A minibinder for the aspartate carbamoyltransferase regulatory chain from Bacteroidota

Target sequence: MEERHLIVTAIKNGTVLDHIPADQIYRVMDILGLRGAPNQITVGINLDSKTLGKKGIIKIADRWLEDSEVNRLALVAPNATINIIKDFQVTEKKVIRTPKEIVGIARCNNPKCITNHEPIKTRFTTIEKNGEISLLCHYCEKITPAQKIKIISGDDE

Starting binder, 66 residues: ELDFMEKFEKLKEKAARFEEKNGVKDVRFFLYVDGNKPRVEVPIDEDDPDYDLAEELLKKLEEILQ

The two are predicted to dock like this:
């Protein structure tokens, strides 16, 4: 018809993340350090109401994710699909694999944990149970669901 | 004055209220930046019977970006 109400901001080159739980989109932005470059980012709701409730999509222009970055997404979006786009076409789909340990990218939620009081790099063992991921802190031994743990952004050292 | 993700969260809240009020499910929208200005689109097929609802949603979402 006349106007572009149906225009999706296509990207020529970059990465499309799909099937992100809608309430986890802000955490994905943090994990990937995307808040500082909004001109490269399209964020939307792309729903599949029959499976997991509302889903989000992030399109990232001119950026390719390394495997380590992809695997960090297991904390917040383990069922996300990751599409590599070249010349407006999907050329590769990457698989998220839950790492056995999480080092230096999550903050322990226990306020008494020594990692919250000293400059100690955090370390967690991942526990996968019934399709859910929890994190066992190496230092205080408390277990936190991955969906509740604070992610250290790229700007937080 | 609102940052990009704050705008996105407000759009999500508005879309959810729109779904509840109109008895619709699974509305879609996209937020992006064009020339340093936030924009929103609501994708819908031209022949979709909900086209008028989608236009109404788009207007409401654009108000949040103003």
């Amino acid at each position: 018809m006349e106007e572009r109400h149906l225009i999706v901001t296509a990207i020529k080159n970059g990465t499309v993340l799909d099937h992100i739980p809608a309430d986890q989109i802000y955490r994905v932005m943090d994990i990937l350090g995307l808040r500082g470059a909004p001109n490269q980012i399209t964020v939307g709701i792309n729903l599949d109401s029959k499976t997991l409730g509302k889903k989000g999509i992030i399109k990232i222009a001119d950026r390719w994710l390394e495997d380590s970055e992809v695997n960090r997404l297991a904390l917040v979006a383990p069922n996300a699909t990751i599409n590599i786009i070249k010349d407006f076409q999907v050329t590769e789909k990457k698989v998220i694999r839950t790492p056995k340990e999480i080092v230096g990218i999550a903050r322990c939620n226990n306020p008494k944990c020594i990692t919250n009081h000293e400059p100690i790099k955090t370390r967690f063992t991942t526990i996968e149970k019934n399709g859910e991921i929890s994190l066992l802190c190496h230092y205080c031994e408390k277990i936190t669901p991955a969906q509740k743990i604070k992610i250290i952004s790229g700007d937080d050292e | 004055e609102l940052d990009f993700m704050e705008k996105f969260e407000k759009l999500k809240e508005k879309a959810a209220r729109f779904e509840e009020k109109n008895g619709v499910k699974d509305v879609r929208f996209f937020l992006y930046v064009d020339g340093n200005k936030p924009r929103v689109e609501v994708p819908i097929d031209e022949d979709d019977p909900d086209y008028d609802l989608a236009e109404e949603l788009l207007k409401k979402l654009e108000e949040i970006l103003q």

The site had two parts. The binder's first strand paired with a target strand through backbone hydrogen bonds to target V43 and I45. Beside it, the binder's first helix covered a largely hydrophobic patch that included target I25, Y26 and M29.

All structures and binding effects described here were computed, not measured. Each mutant was compared with the parent sequence, the best design up to that point. Residues belong to the binder unless marked as the target's.

1. F29I/V33L changed two strand residues: F29 lay against target I45, and V33 against target P38 and N39. The mutant was flagged as probably binding far more loosely than the parent sequence. It could not be placed reliably on the target, so loss of the aromatic ring was only a possible cause.

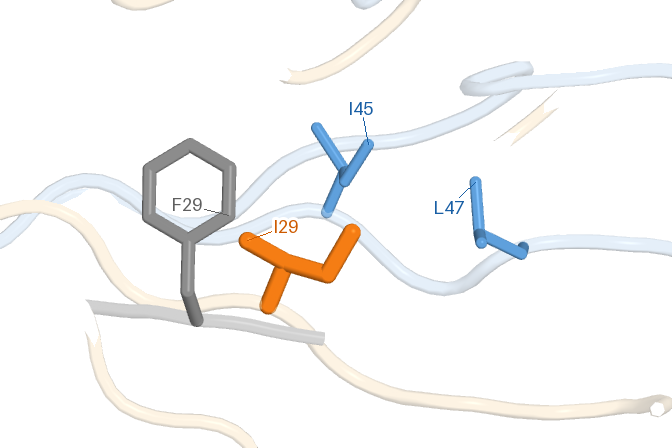
F29I near target I45 and L47, with the old side chain gray, the new one orange and the target's residues blue. Dashes in these pictures mark polar contacts in a single prediction; some don't hold up in repeat predictions, and the text doesn't count them.

2. F29S/Y51R removed the same ring from target I45 and changed Y51, which had no lasting target contact. Predicted binding was severely impaired, and no dependable complex emerged. Serine was probably too small and polar to cover an isoleucine.

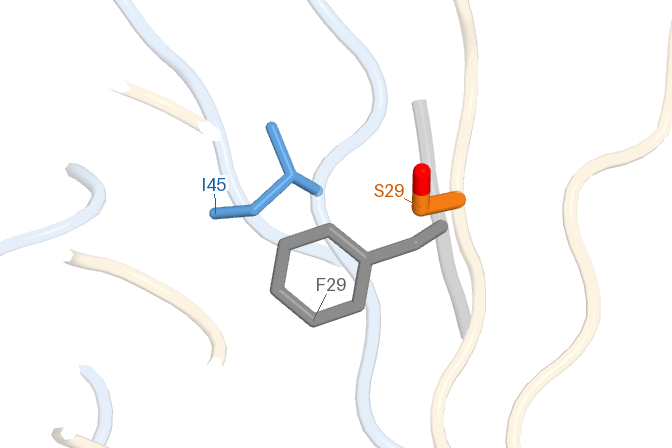
F29S beside target I45, with the mutant laid onto the earlier pose.

3. F4Y/D26N added a hydroxyl to F4, which sat among target P38, I41 and V43, and neutralized loop residue D26 beside target L47. The predicted outcome was a large loss of affinity, with the binding mode unresolved. Burying a hydroxyl without a partner may have been costly.

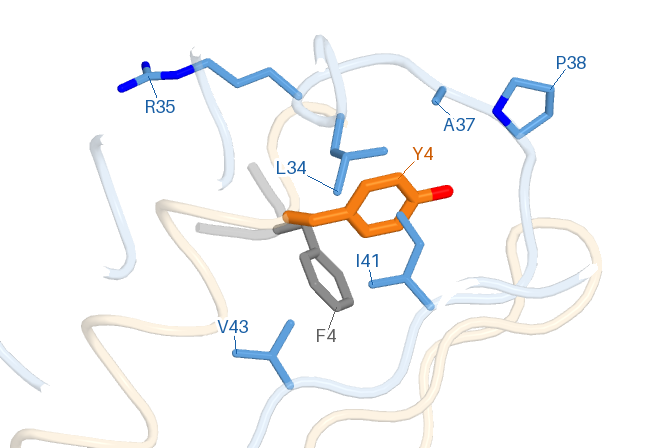
F4Y among target L34, P38, I41 and V43.

4. F8Y/L58I altered helix residue F8, which rested on target I25, V43, G44 and I45, and L58, which lay outside the interface. In the model, the pair appeared to leave the binder much worse at binding, with no clear placement. The nonpolar seat of F8 plausibly had little use for a hydroxyl.

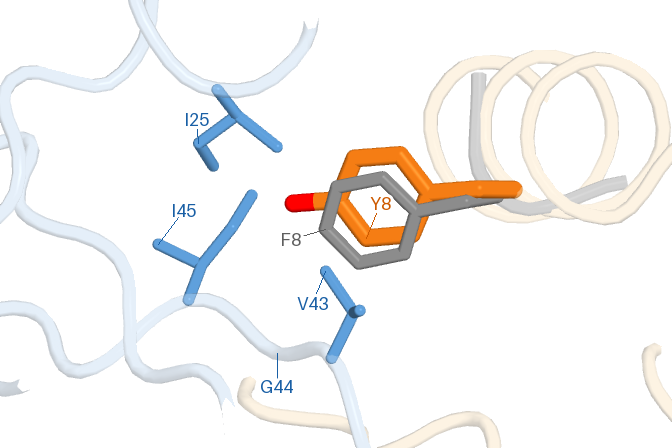
F8Y against target I25, V43, G44 and I45.

5. F8Q/R28H/D45Q replaced that ring with an amide, removed the loop arginine hydrogen-bonded to target N46, and changed an aspartate that grazed target L6. Binding was flagged as probably far looser. No trustworthy geometry resulted, though lost hydrophobic packing at position 8 was a reasonable suspect.

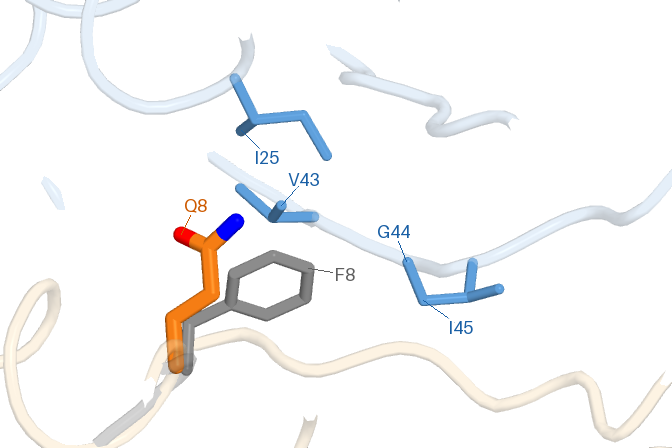
F8Q near target I25, V43 and I45, with the mutant laid onto the earlier pose.

6. E19L/E46S removed two acids: helix residue E19 formed a salt bridge with target K54, while loop residue E46 had no regular partner on the target. Modelled binding was greatly impaired and the binder's position uncertain. The missing charge pair might have mattered in this arrangement, but neither edit was tested alone.

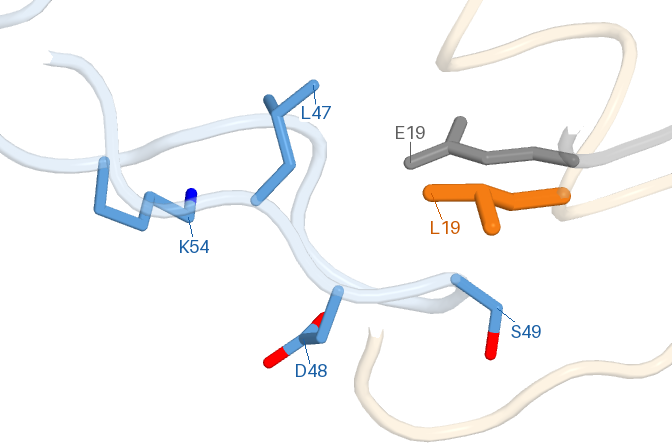
E19L near target L47 and K54.

7. K12I/R28I replaced K12, which touched target I45 and hydrogen-bonded to the backbone of target A22, and R28, the partner of target N46. The prediction was a steep loss of affinity, without a credible complex. Isoleucine side chains could supply neither hydrogen bond, which may have contributed.

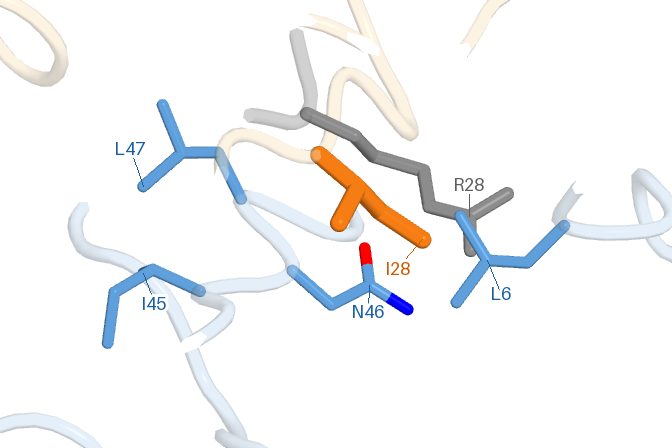
R28I near target I45, N46 and L47.

8. F4Y/I44H again put tyrosine by target P38, I41 and V43, and changed a loop residue that brushed target H5 and L6. The binder appeared far worse at binding in the model and found no definite position. Two losses sharing F4Y cast suspicion on the hydroxyl, without isolating it.

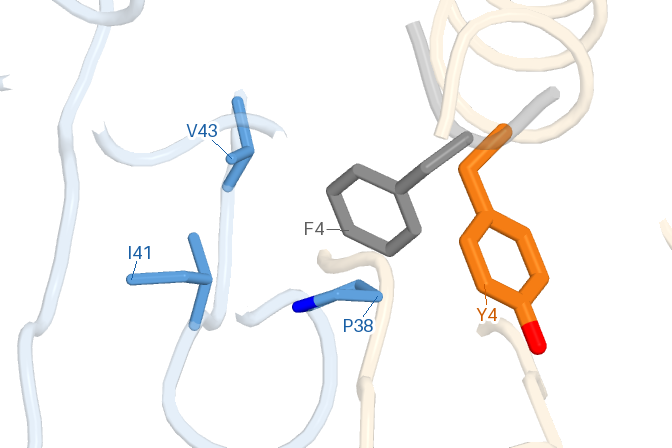
F4Y by target P38, I41 and V43, with the mutant laid onto the earlier pose.

9. R28A/Y32H trimmed the arginine at target N46 and exchanged the strand tyrosine lying on target T42. It was flagged as probably tighter and became the parent sequence. H32 added a hydrogen bond to target T42, while A28 still touched target N46 without one. The binder shifted: F4, F8 and E9 reached target L34, M29 and Y26, respectively, and the E19 salt bridge and contacts with target P38 disappeared. The new bond and reseated helix may have outweighed those losses.

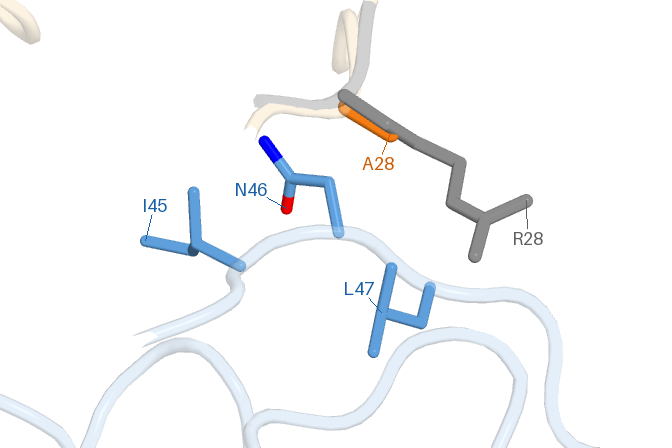
R28A by target I45, N46 and L47, with the old binder laid onto the new pose.

10. M5S/F8I shrank two helix residues. M5 had spanned target Y26, M29, D30, L34 and R35, and F8 had covered target I25, M29, V43 and I45. Computed binding was badly impaired. S5 retained only target Y26, I8 only target V43, and F4 left target L34, suggesting an underfilled patch.

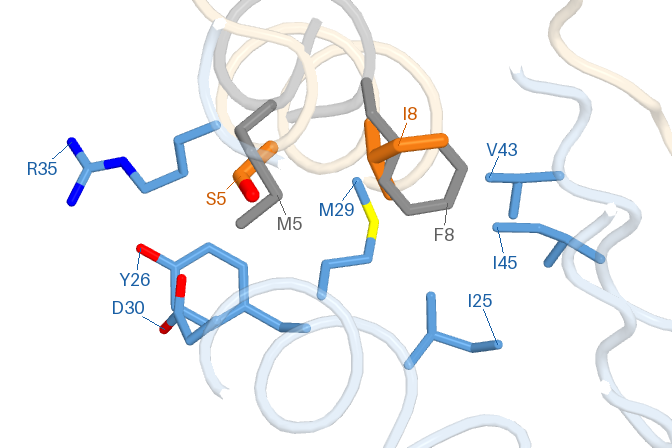
M5S/F8I facing target I25, Y26, M29, V43 and I45.

11. M5Y/H32F enlarged the methionine by target M29 and D30 and replaced the histidine bonded to target T42. A large loss of affinity was predicted. Y5 made hydrogen bonds to target M29 and D30, but F4, F8 and E9 lost their recently gained contacts. F32 touched target V8 and T42 without a hydrogen bond. The rigid tyrosine may have displaced its neighbours, and the lost histidine bond may have added to the cost.

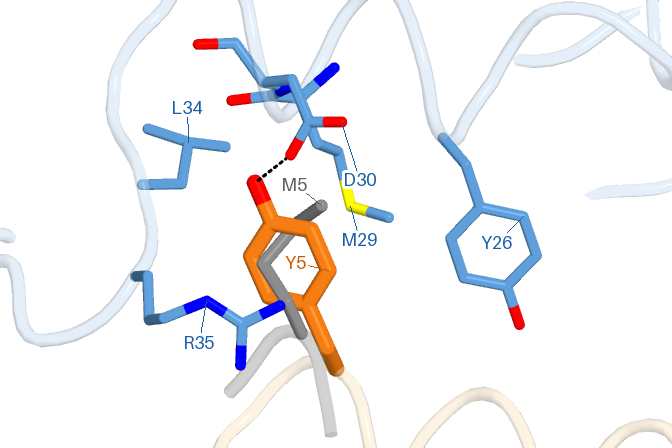
M5Y among target Y26, M29, D30 and R35.

12. E9M/D26P replaced a helix acid on target Y26 and a loop acid now beside target N46 and K54. In the model this appeared to improve binding, and both edits were carried forward. The partners stayed the same, so contacts alone gave no explanation. Methionine may have suited the aromatic surface better, or proline may have stiffened the loop.

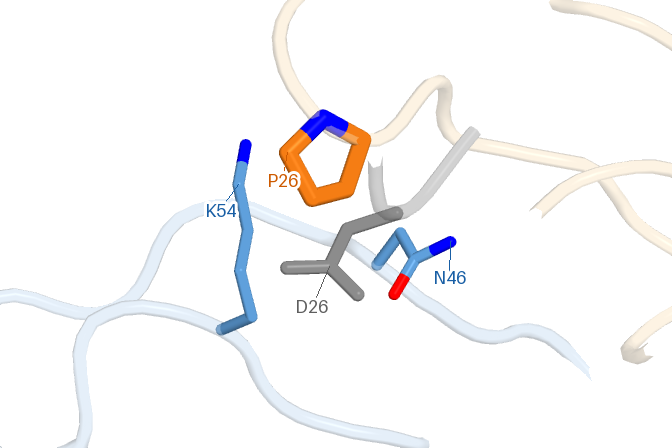
D26P beside target N46 and K54.

13. M5L/A28N/L31M changed M5 on target Y26, M29, D30 and R35, A28, now on target L47, and L31, whose backbone paired with target V43. The mutant was flagged as probably much looser. Strand pairing survived, but L5 missed target D30 and N28 only skimmed the surface. D3, F4 and F8 also lost target R35, I41 and M29, respectively, pointing to a less snug helix.

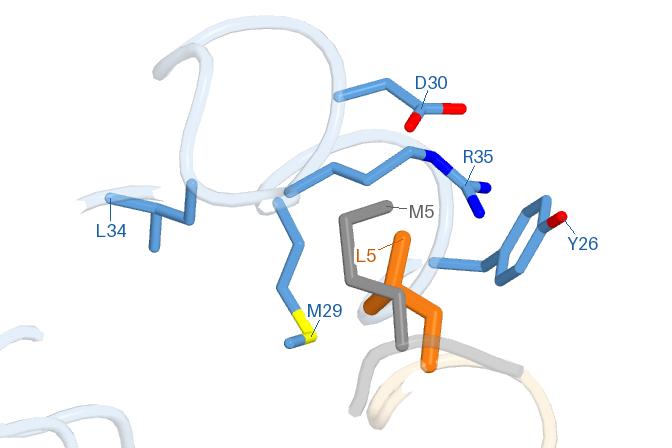
M5L among target Y26, M29, D30 and R35.

14. F29N/L31M altered the residues paired with target I45 and V43, removing the ring that covered the former. Predicted binding was sharply impaired, and the complex was poorly defined. Backbone pairing needs no particular side chain in principle, yet this was another loss without a ring at position 29. L31M, shared with the preceding mutant, also remained suspect.

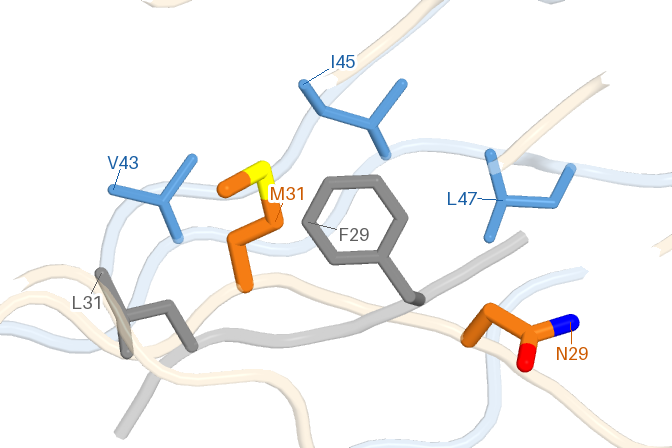
F29N/L31M alongside target V43, I45 and L47.

15. F4W/M5I changed F4, now on target M29, L34 and I41, and M5, which stretched from target Y26 to R35. The predicted outcome was essentially no change in affinity, and the parent sequence stayed. W4 added target V43, while I5 traded target D30 for L34. Either both hydrophobic replacements were tolerated or their effects cancelled.

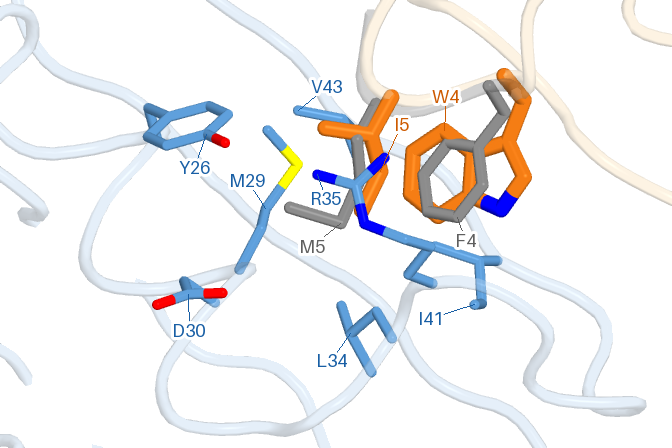
F4W/M5I against target Y26, M29, L34, I41 and V43.

16. K10L/K12R/E41D changed K10, which lacked a stable target contact, K12 at target A22 and I45, and second-strand E41 on target I7. The modelled binder appeared no better or worse at binding, and the edits were dropped. R12 kept the bond to the target A22 backbone but left target I45, D41 left target I7, and F4 gained target V43. The lost contacts were probably peripheral.

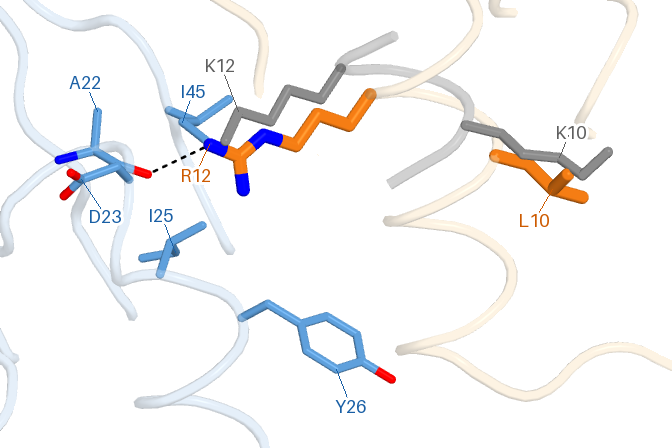
K10L/K12R with target A22, I25, Y26 and I45.

17. V33A/D34N shortened V33, now backbone-paired with target I41, and neutralized D34 on target Q40. Binding was flagged as probably far weaker. The pairing held and N34 gained a hydrogen bond to target Q40, while F4 exchanged target L34 for V43. These contacts hardly explained the loss; alanine's lower strand propensity was one possibility.

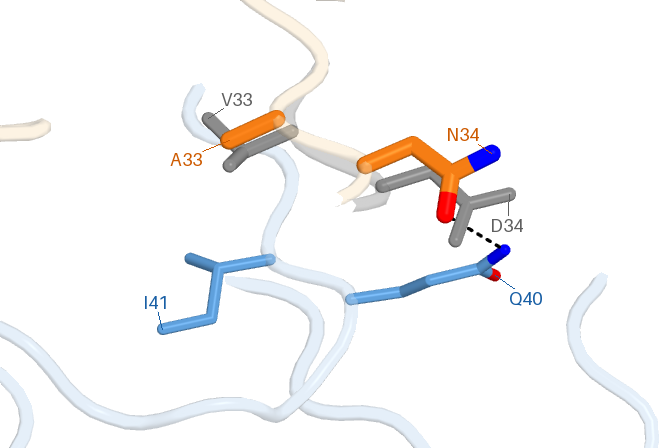
V33A/D34N beside target Q40 and I41.

18. F4I/F29Y/F30Y replaced three phenylalanines: F4 on target M29, L34 and I41, F29 on target I45, and F30 on target I7, V8, T42, G44 and L47. Predicted binding improved, and the edits were kept. I4 and Y29 preserved their partners, while Y30 lost target I7 and V8. F8 gained target Y26 and K12 left target I45. The helix may have settled more favorably, but no single edit could be credited.

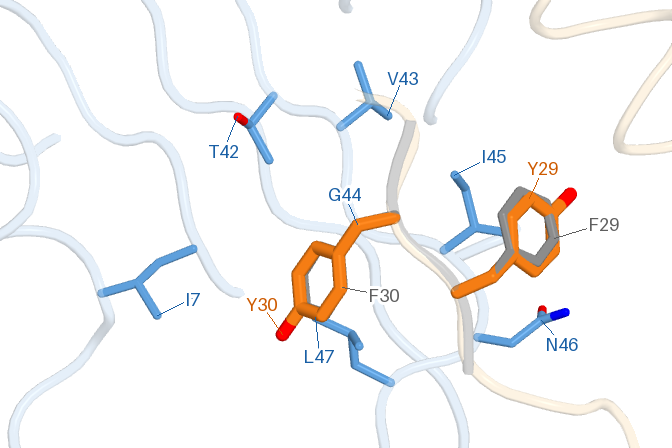
F29Y/F30Y along target T42, G44, I45 and L47.

The best design carried F4I/E9M/D26P/R28A/F29Y/F30Y/Y32H and was predicted to bind far better than the start.

Final sequence: ELDIMEKFMKLKEKAARFEEKNGVKPVAYYLHVDGNKPRVEVPIDEDDPDYDLAEELLKKLEEILQ

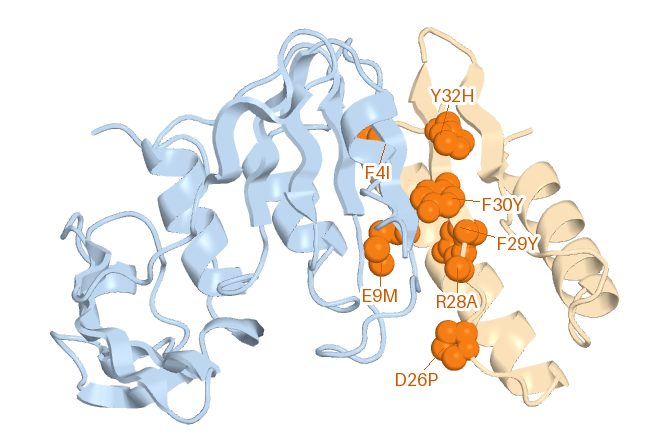
The final complex, with the target pale blue, the binder pale orange and side chains that differ from the start as orange spheres.

The predictions favored a strand whose positions 29, 31 and 33 paired with the backbone of target I45, V43 and I41. Its preferred side chains were aromatic at 29 and 30, leucine at 31, valine at 33, and at 32 a histidine able to hydrogen-bond to target T42. On the helix they favored a hydrophobic face: a nonpolar residue of adaptable size at 4, methionines at 5 and 9, and phenylalanine at 8 bridging the target's helix and strand. Proline at 26 and alanine at 28 suited the loop.

The predictions argued against losing the ring at 29, placing tyrosine at 4, 5 or 8, and substantially shrinking 5, 8 or 33, although every such edit came with others. Extra hydrogen bonds did not by themselves secure better predicted binding.